# Mutations in a minibinder against a PIN domain protein

## The starting design

The starting design is a 66-residue minibinder that rests its first and third helices against a PIN domain nucleic acid-binding protein from Dehalogenimonas formicexedens. All structures and outcomes here come from computation, and none from an assay.

Target sequence: MVLDTDLLSSFAWVNRADILCAMFSKNMVVPEEVLVELQRIQHIFEKIQKCVSDGHMGTVEFITGSPEATEYFLLVDSGIYGSGEAACMAYLKHHPGTMGSNNLADVFNYCQQNTRRLITTCDILLEACRISFITRATANSIWEGMIRKRRRLPSSTFDGYLALKGIVL

Starting binder sequence: MDFRSLSAEERVEFLNRLVEAFLARPDPTDEEVERFEEFLRELAPGRFGEVAAQVFLRSYRRARRQ

The predicted pose of the binder on its target:
């Protein structure tokens, strides 16, 4: 699973990167370009860097001349994508996996065209509830915290999201 | 070289060739590396030039560590 900047920062802002590590340990990849973007806010970067240092997340570097770097430059040249999004998509064009992103407007078509699954912060919180990593009450608390930290979510509450999607836990 | 007259694929391929040629040099000085990095930023200004320079510098640092 390849995670972009906004998704990682959403969990870091509410001190819940532990959910990512509990659910996806050793199956997460973060491009170096995403880590560079996270460094704009040091305490957010440090929380994600700790997950990398603890062995829960791997990193990848693009090397000039590689297929991944070539795709990355093409995506950046288009002017459509942020650098973190472009890095995740470029990696997934040449490697199997799922994209973790909240920016559906920009990335959905690329993932669909390349036969890649796309998951959001909302999908992760829902799955965490379904497998009993967190309670529904805890999911609502996390969701409220993310809204308070100005993360963009499709509903004001987790319960509202479940209703919007017609989901019964 | 008219970088703007190239297609997107040609621009990226030209970039790849420039960096490959630089990395093939034995023992560039720190000053030469810095000048090449700045050349990349100026060749393609904006975000493209910035990411090109960043990826170059990472590629160079990896090659130097052997």

The binder's Val12, Leu15, Phe48, Val51 and Val55 gather around Phe73, which projects from a target helix. Beside this hydrophobic patch, binder Val19 and Ser59 meet Thr64 in a target loop. Binder Arg11, Arg58 and Arg62 form salt bridges with target Asp77, Glu33 and Glu61, respectively. Each mutant is built on, and compared with, the best design so far, called the baseline.

## V51A

Val51, in binder helix 3, lies against target Tyr72, Phe73 and Val76. The V51A mutant is predicted to perform better than the starting design and becomes the baseline. Alanine reaches the same three residues with two fewer methyl groups. It may fit this close approach more comfortably, and its greater preference for helices may also help.

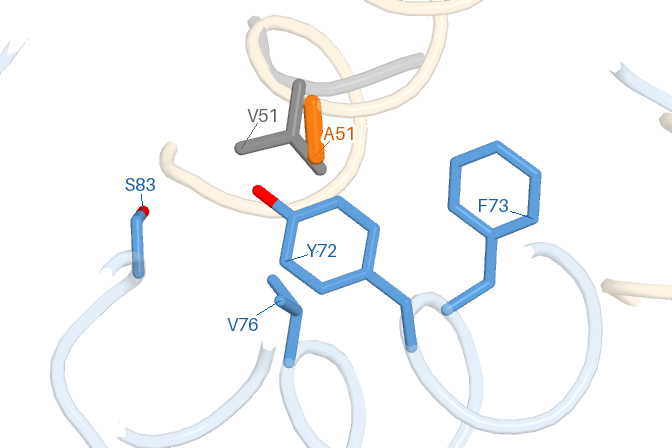
V51A beside target Tyr72, Phe73, Val76 and Ser83, with the old side chain in gray, the new one in orange and target residues in blue. Here and below, any dashes link polar atoms that lie close in one sampled model; some don't hold up in repeat predictions, and the text doesn't count them.

## F56A

Phe56, also in binder helix 3, only grazes target Thr64. The computed effect of F56A is strongly unfavorable, and the mutation is dropped. Alanine keeps the marginal contact, but neighboring binder Val55 loses its hold on Thr64. The ring's direct contact hardly explains so large a loss, which suggests that it supports the binder's own packing.

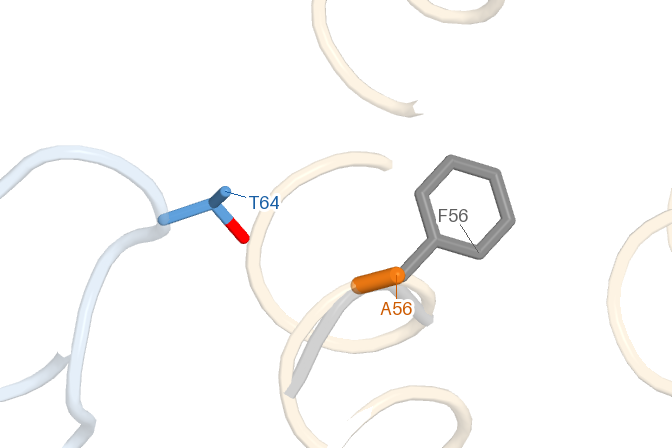
F56A shown with target Thr64.

## F48L

Binder Phe48 sits early in helix 3, against target Phe73 and Asp77. Tighter binding is computed for F48L, which joins V51A in the baseline. Leucine keeps both partners, while target Phe73 gains a contact with binder Ala52 and loses one with binder Leu15. The smaller side chain may let helix 3 settle more snugly around the target's ring.

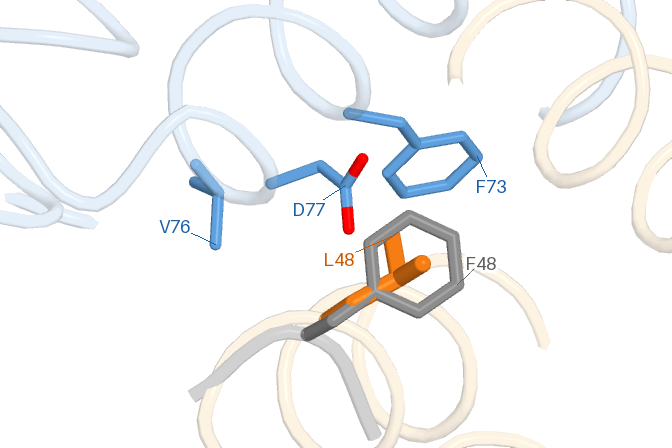
F48L beside target Phe73, Val76 and Asp77.

## F56E

F56E puts a carboxylate in place of the binder ring that skims target Thr64. In predicted binding, the mutant falls far below the baseline, so Phe56 stays. Glutamate makes little contact itself, but binder Val55 parts from target Ile63, and binder Ser59 loses its hydrogen bond to the Thr64 backbone. A charged residue probably cannot supply the ring's hydrophobic support.

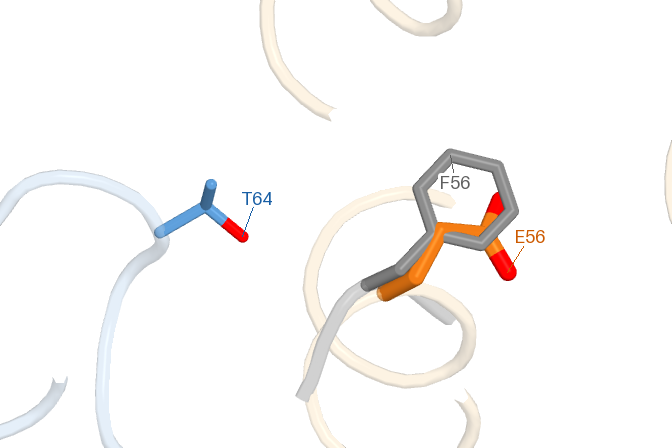
F56E shown with target Thr64.

## V55L and F56M

This mutant combines V55L and F56M in helix 3. Binder Val55 nestles among target Phe62, Ile63, Thr64, Tyr72 and Phe73, while binder Phe56 brushes Thr64. The pair is predicted to weaken binding and is not kept.

Leucine retains only target Thr64 and Phe73, and methionine has no lasting target contact. Binder Ser59 also loses its bond to the target backbone, and binder Arg62 separates from target Ile63. The fit along the loop appears disturbed, though either mutation could be responsible.

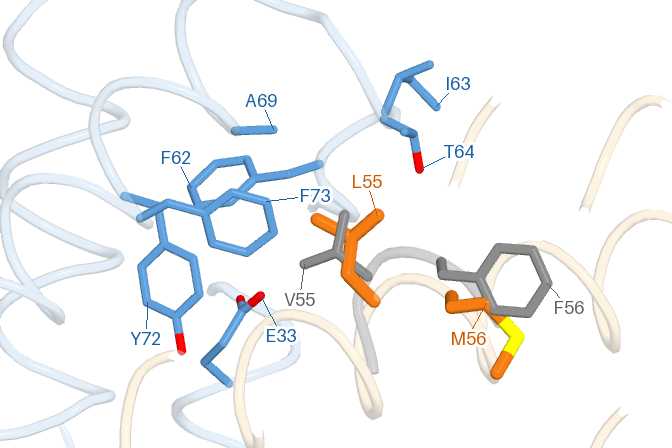
V55L and F56M with target Glu33, Phe62, Ile63, Thr64, Ala69, Tyr72 and Phe73.

## V55Y

V55Y changes only the binder valine that spans the target's loop and aromatic patch. A large loss of affinity is expected, and Val55 remains. Tyrosine makes hydrogen bonds to the backbone of target Phe62, Ile63 and Thr64 but gives up target Tyr72. Binder Val19 and Ala52 lose their packing contacts, and binder Ser59 its backbone bond. The bulky ring probably displaces its neighbors at a cost that the new hydrogen bonds cannot repay.

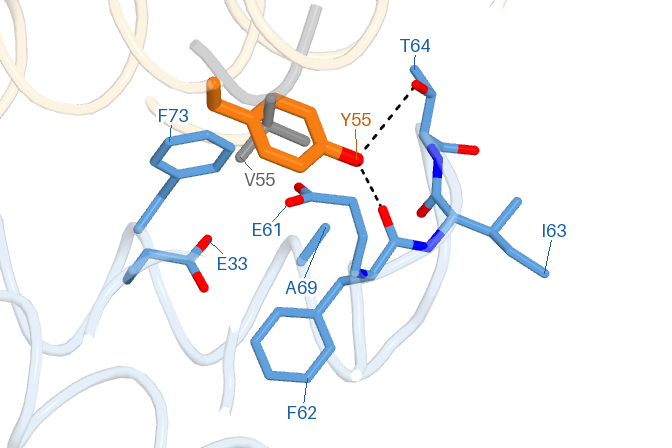
V55Y with target Glu33, Glu61, Phe62, Ile63, Thr64, Ala69 and Phe73.

## V12W and R47S

V12W and R47S alter both contacting helices. Binder Val12 touches target Thr70, Phe73 and Leu74, while binder Arg47 rests on target Val76 and hydrogen bonds to the backbone of target Tyr81. The mutant is predicted to perform far worse than the baseline and is set aside.

Tryptophan reaches target Ala69 instead of Leu74 and forms a hydrogen bond to Thr70, while binder Asn16 loses its own bond to that residue. Serine scarcely reaches Val76 and lacks the backbone bond. Crowding at one site and lost reach at the other may both contribute.

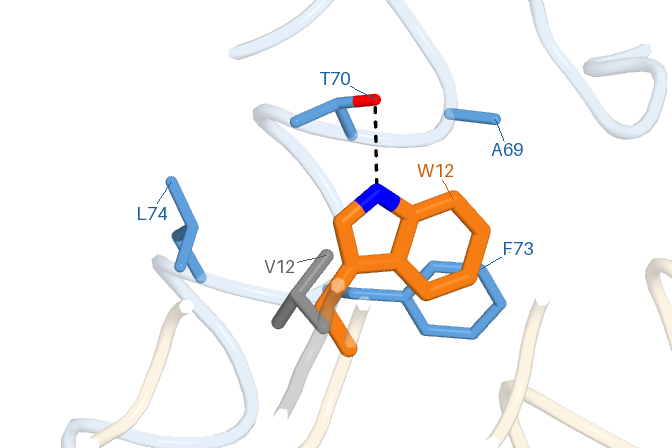
V12W beside target Ala69, Thr70, Phe73 and Leu74.

## F56A with Leu48 in place

F56A again removes the binder ring near target Thr64, this time from a baseline containing Leu48. Its modelled effect is unfavorable, though less severe than before, and Phe56 is retained. Alanine still grazes Thr64, and binder Val55 loses target Ile63. Every single substitution at position 56 so far costs Val55 a contact, consistent with an indirect, supporting role for the ring.

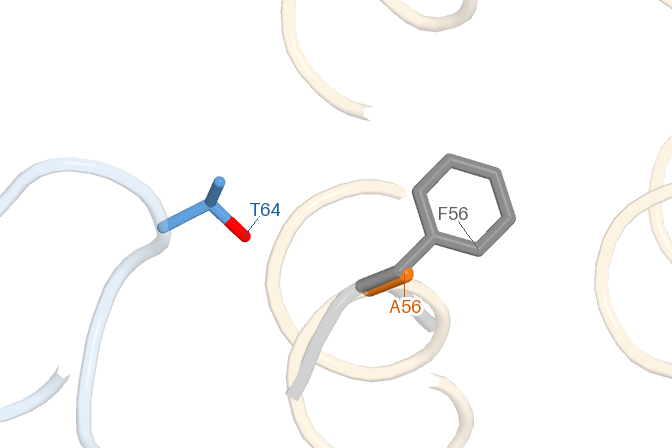
F56A in the Leu48 binder, shown with target Thr64.

## R11A and V19N

R11A and V19N both lie in binder helix 1, where Arg11 pairs with target Asp77 and Val19 leans on target Thr64. Weaker binding is computed, and neither mutation is kept. Alanine makes no stable target contact. Asparagine stays against Thr64, joined by binder Leu23, but binder Val55 loses target Ile63 and Thr64. The missing salt bridge and the polar replacement for valine are both plausible causes.

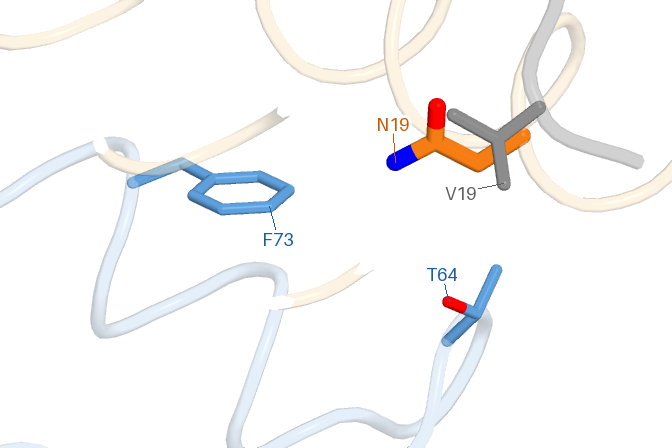
V19N beside target Thr64 and Phe73.

## R58A

Arg58, in binder helix 3, lies along target Glu32 and forms a salt bridge with target Glu33. Predicted binding of the R58A mutant parallels the baseline, which keeps its arginine. Alanine touches target Glu61 instead, and binder Arg65 gains a salt bridge to that residue. The original bridge may contribute little, or the new one may compensate for it.

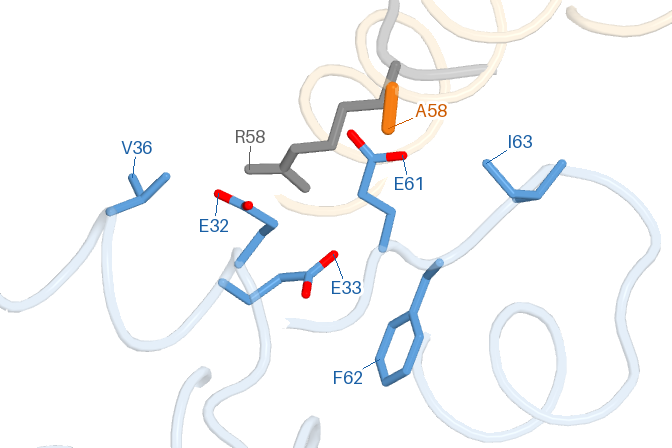
R58A with target Glu32, Glu33, Val36, Glu61, Phe62 and Ile63.

## L48I

L48I swaps binder Leu48, which contacts target Phe73 and Asp77, for its isomer. The mutation is predicted to weaken binding and is dropped. Isoleucine keeps Asp77 but misses Phe73, and binder Val55 loses target Ile63. Shape seems to matter here: both phenylalanine and leucine reach the target's ring, whereas isoleucine, which branches nearer the backbone, does not.

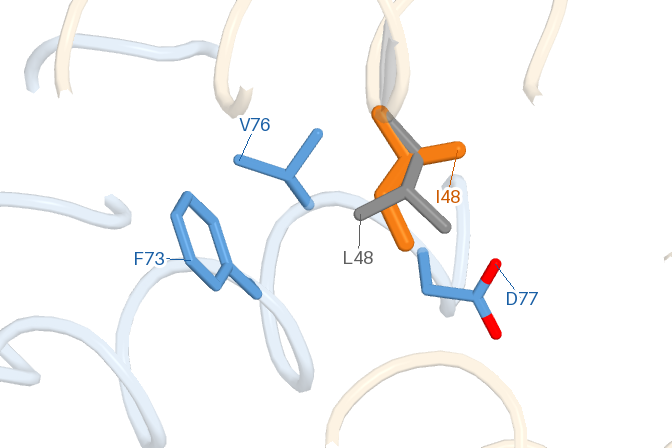
L48I beside target Phe73, Val76 and Asp77.

## R11K and E20L

R11K and E20L change two residues in binder helix 1. Arg11 forms the salt bridge with target Asp77, and Glu20 has no consistent target partner. The mutant is expected to gain affinity, and both mutations enter the baseline.

Lysine preserves the bridge, leucine adds packing against target Thr64, and binder Arg65 pairs with target Glu61. The added hydrophobic contact is a reasonable explanation, but the gain cannot be assigned to either mutation alone.

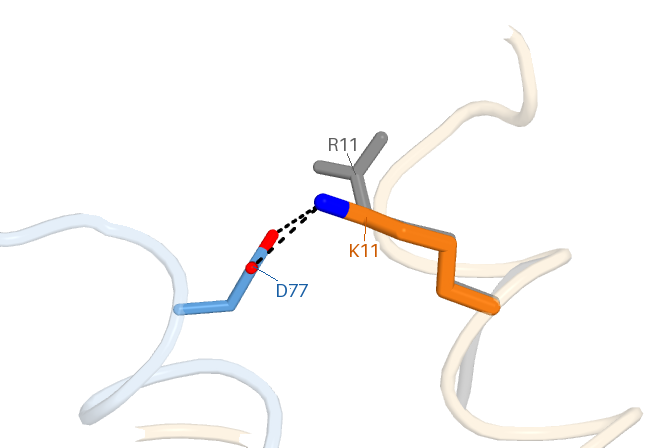
R11K shown with target Asp77.

## K11H

K11H replaces the binder lysine that now pairs with target Asp77. This mutant performs worse than the baseline in the prediction, so Lys11 stays. Histidine finds no steady partner, and binder Ala51 loses target Val76. Being shorter and mostly uncharged at neutral pH, histidine probably cannot sustain the bridge that lysine and arginine both make.

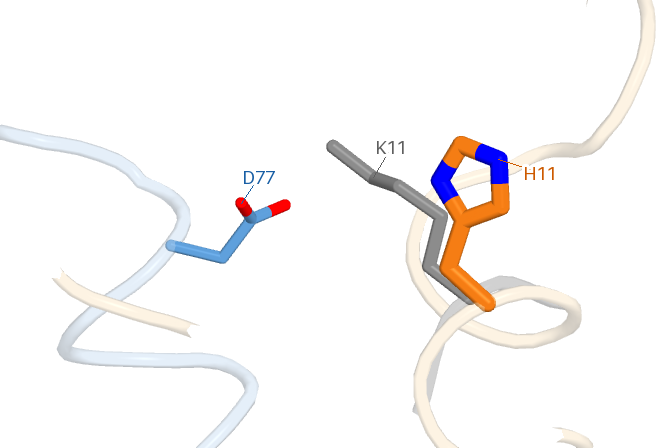
K11H shown with target Asp77.

## A8E

Ala8, near the start of binder helix 1, lightly touches target Leu74 and Asp77. The computed effect of A8E is unfavorable, and alanine is retained. Glutamate places a negative charge close to Asp77, whose bridge with binder Lys11 disappears, as does the contact between binder Ala51 and target Val76. Charge repulsion is the likely cause.

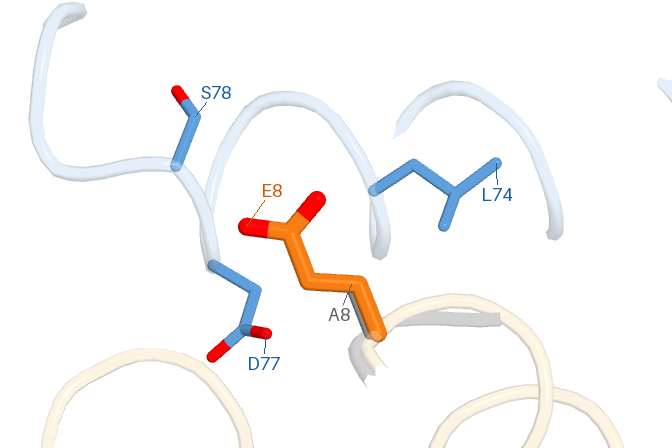
A8E beside target Leu74, Asp77 and Ser78.

## V12T and R47V

V12T adds a hydroxyl where binder Val12 meets target Thr70, Phe73 and Leu74, and R47V shortens the binder arginine that reaches target Val76 and Tyr81. Much weaker binding is computed, and the baseline stands. The mutant cannot be placed reliably on the target, so no contacts explain the result. Both mutants that change these two positions together fare very poorly, but neither separates their roles.

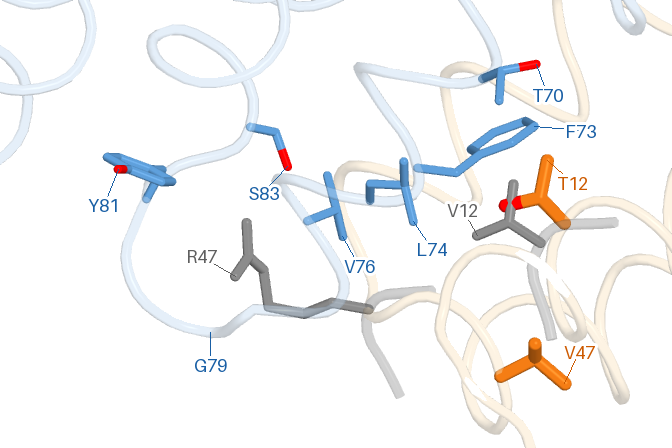
V12T and R47V laid onto the earlier design's pose, with target Thr70, Phe73, Leu74, Val76, Gly79, Tyr81 and Ser83.

## V12F

V12F changes binder Val12 alone, at its seat among target Thr70, Phe73 and Leu74. The mutant's modelled binding underperforms the baseline by a wide margin, and valine stays. Phenylalanine keeps those partners and adds target Asp77, yet binder Val55 loses target Ile63 and Thr64. A large ring here may wedge the binder away from the target loop.

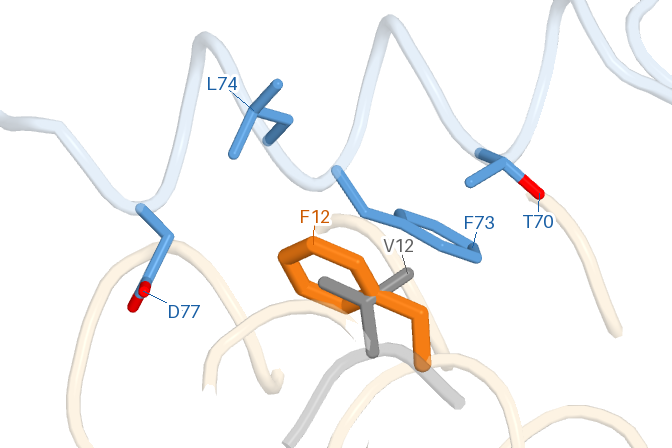
V12F beside target Thr70, Phe73, Leu74 and Asp77.

## E9D

Glu9, in binder helix 1, makes only glancing contact with target Leu74. E9D is predicted to leave binding essentially unchanged and is not carried forward. Aspartate is equally peripheral and carries the same charge, so the shorter side chain probably alters little at the interface.

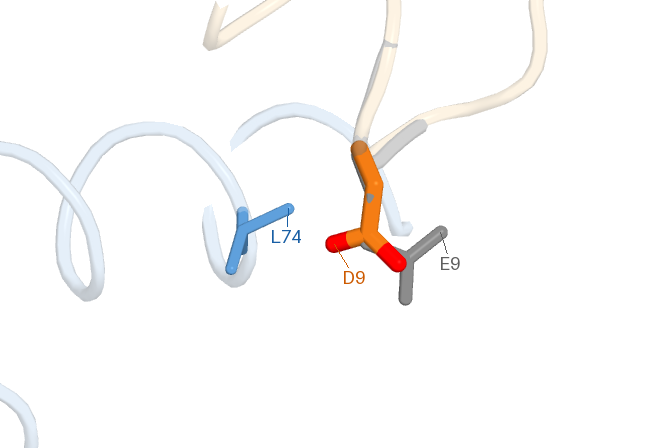
E9D shown with target Leu74.

## The final design

The best design carries R11K, E20L, F48L and V51A. It is predicted to bind far better than the starting design, and its interface is modelled with confidence.

Final binder sequence: MDFRSLSAEEKVEFLNRLVLAFLARPDPTDEEVERFEEFLRELAPGRLGEAAAQVFLRSYRRARRQ

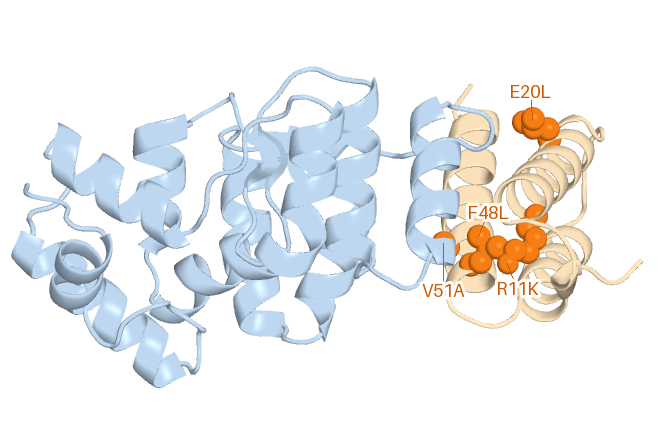
The final complex, with the target in pale blue, the binder in pale orange and the side chains that differ from the start as orange spheres.

## What this target wants from a binder

The predictions favor compact hydrophobic side chains around target Phe73: valine at binder positions 12 and 55, leucine at 48 and alanine at 51. Aromatic replacements at 12 or 55 are strongly disfavored even when they add contacts, and leucine suits 48 better than phenylalanine or isoleucine. Binder Phe56 is best kept despite its slight contact, probably because it supports the binding face.

Along the target loop, the favored design sets binder Val19 and Leu20 against target Thr64 and keeps the hydrogen bonds of binder Ser59. It also retains binder Arg47 against the backbone of target Tyr81, although positions 19, 20 and 47 are tested only in double mutants.

Near target Asp77, the predictions favor a long, positively charged side chain at binder position 11 and a small, neutral one at 8. Histidine at 11 and glutamate at 8 are best avoided. Binder positions 9 and 58 appear more forgiving, accepting aspartate and alanine, respectively, with little change in predicted binding.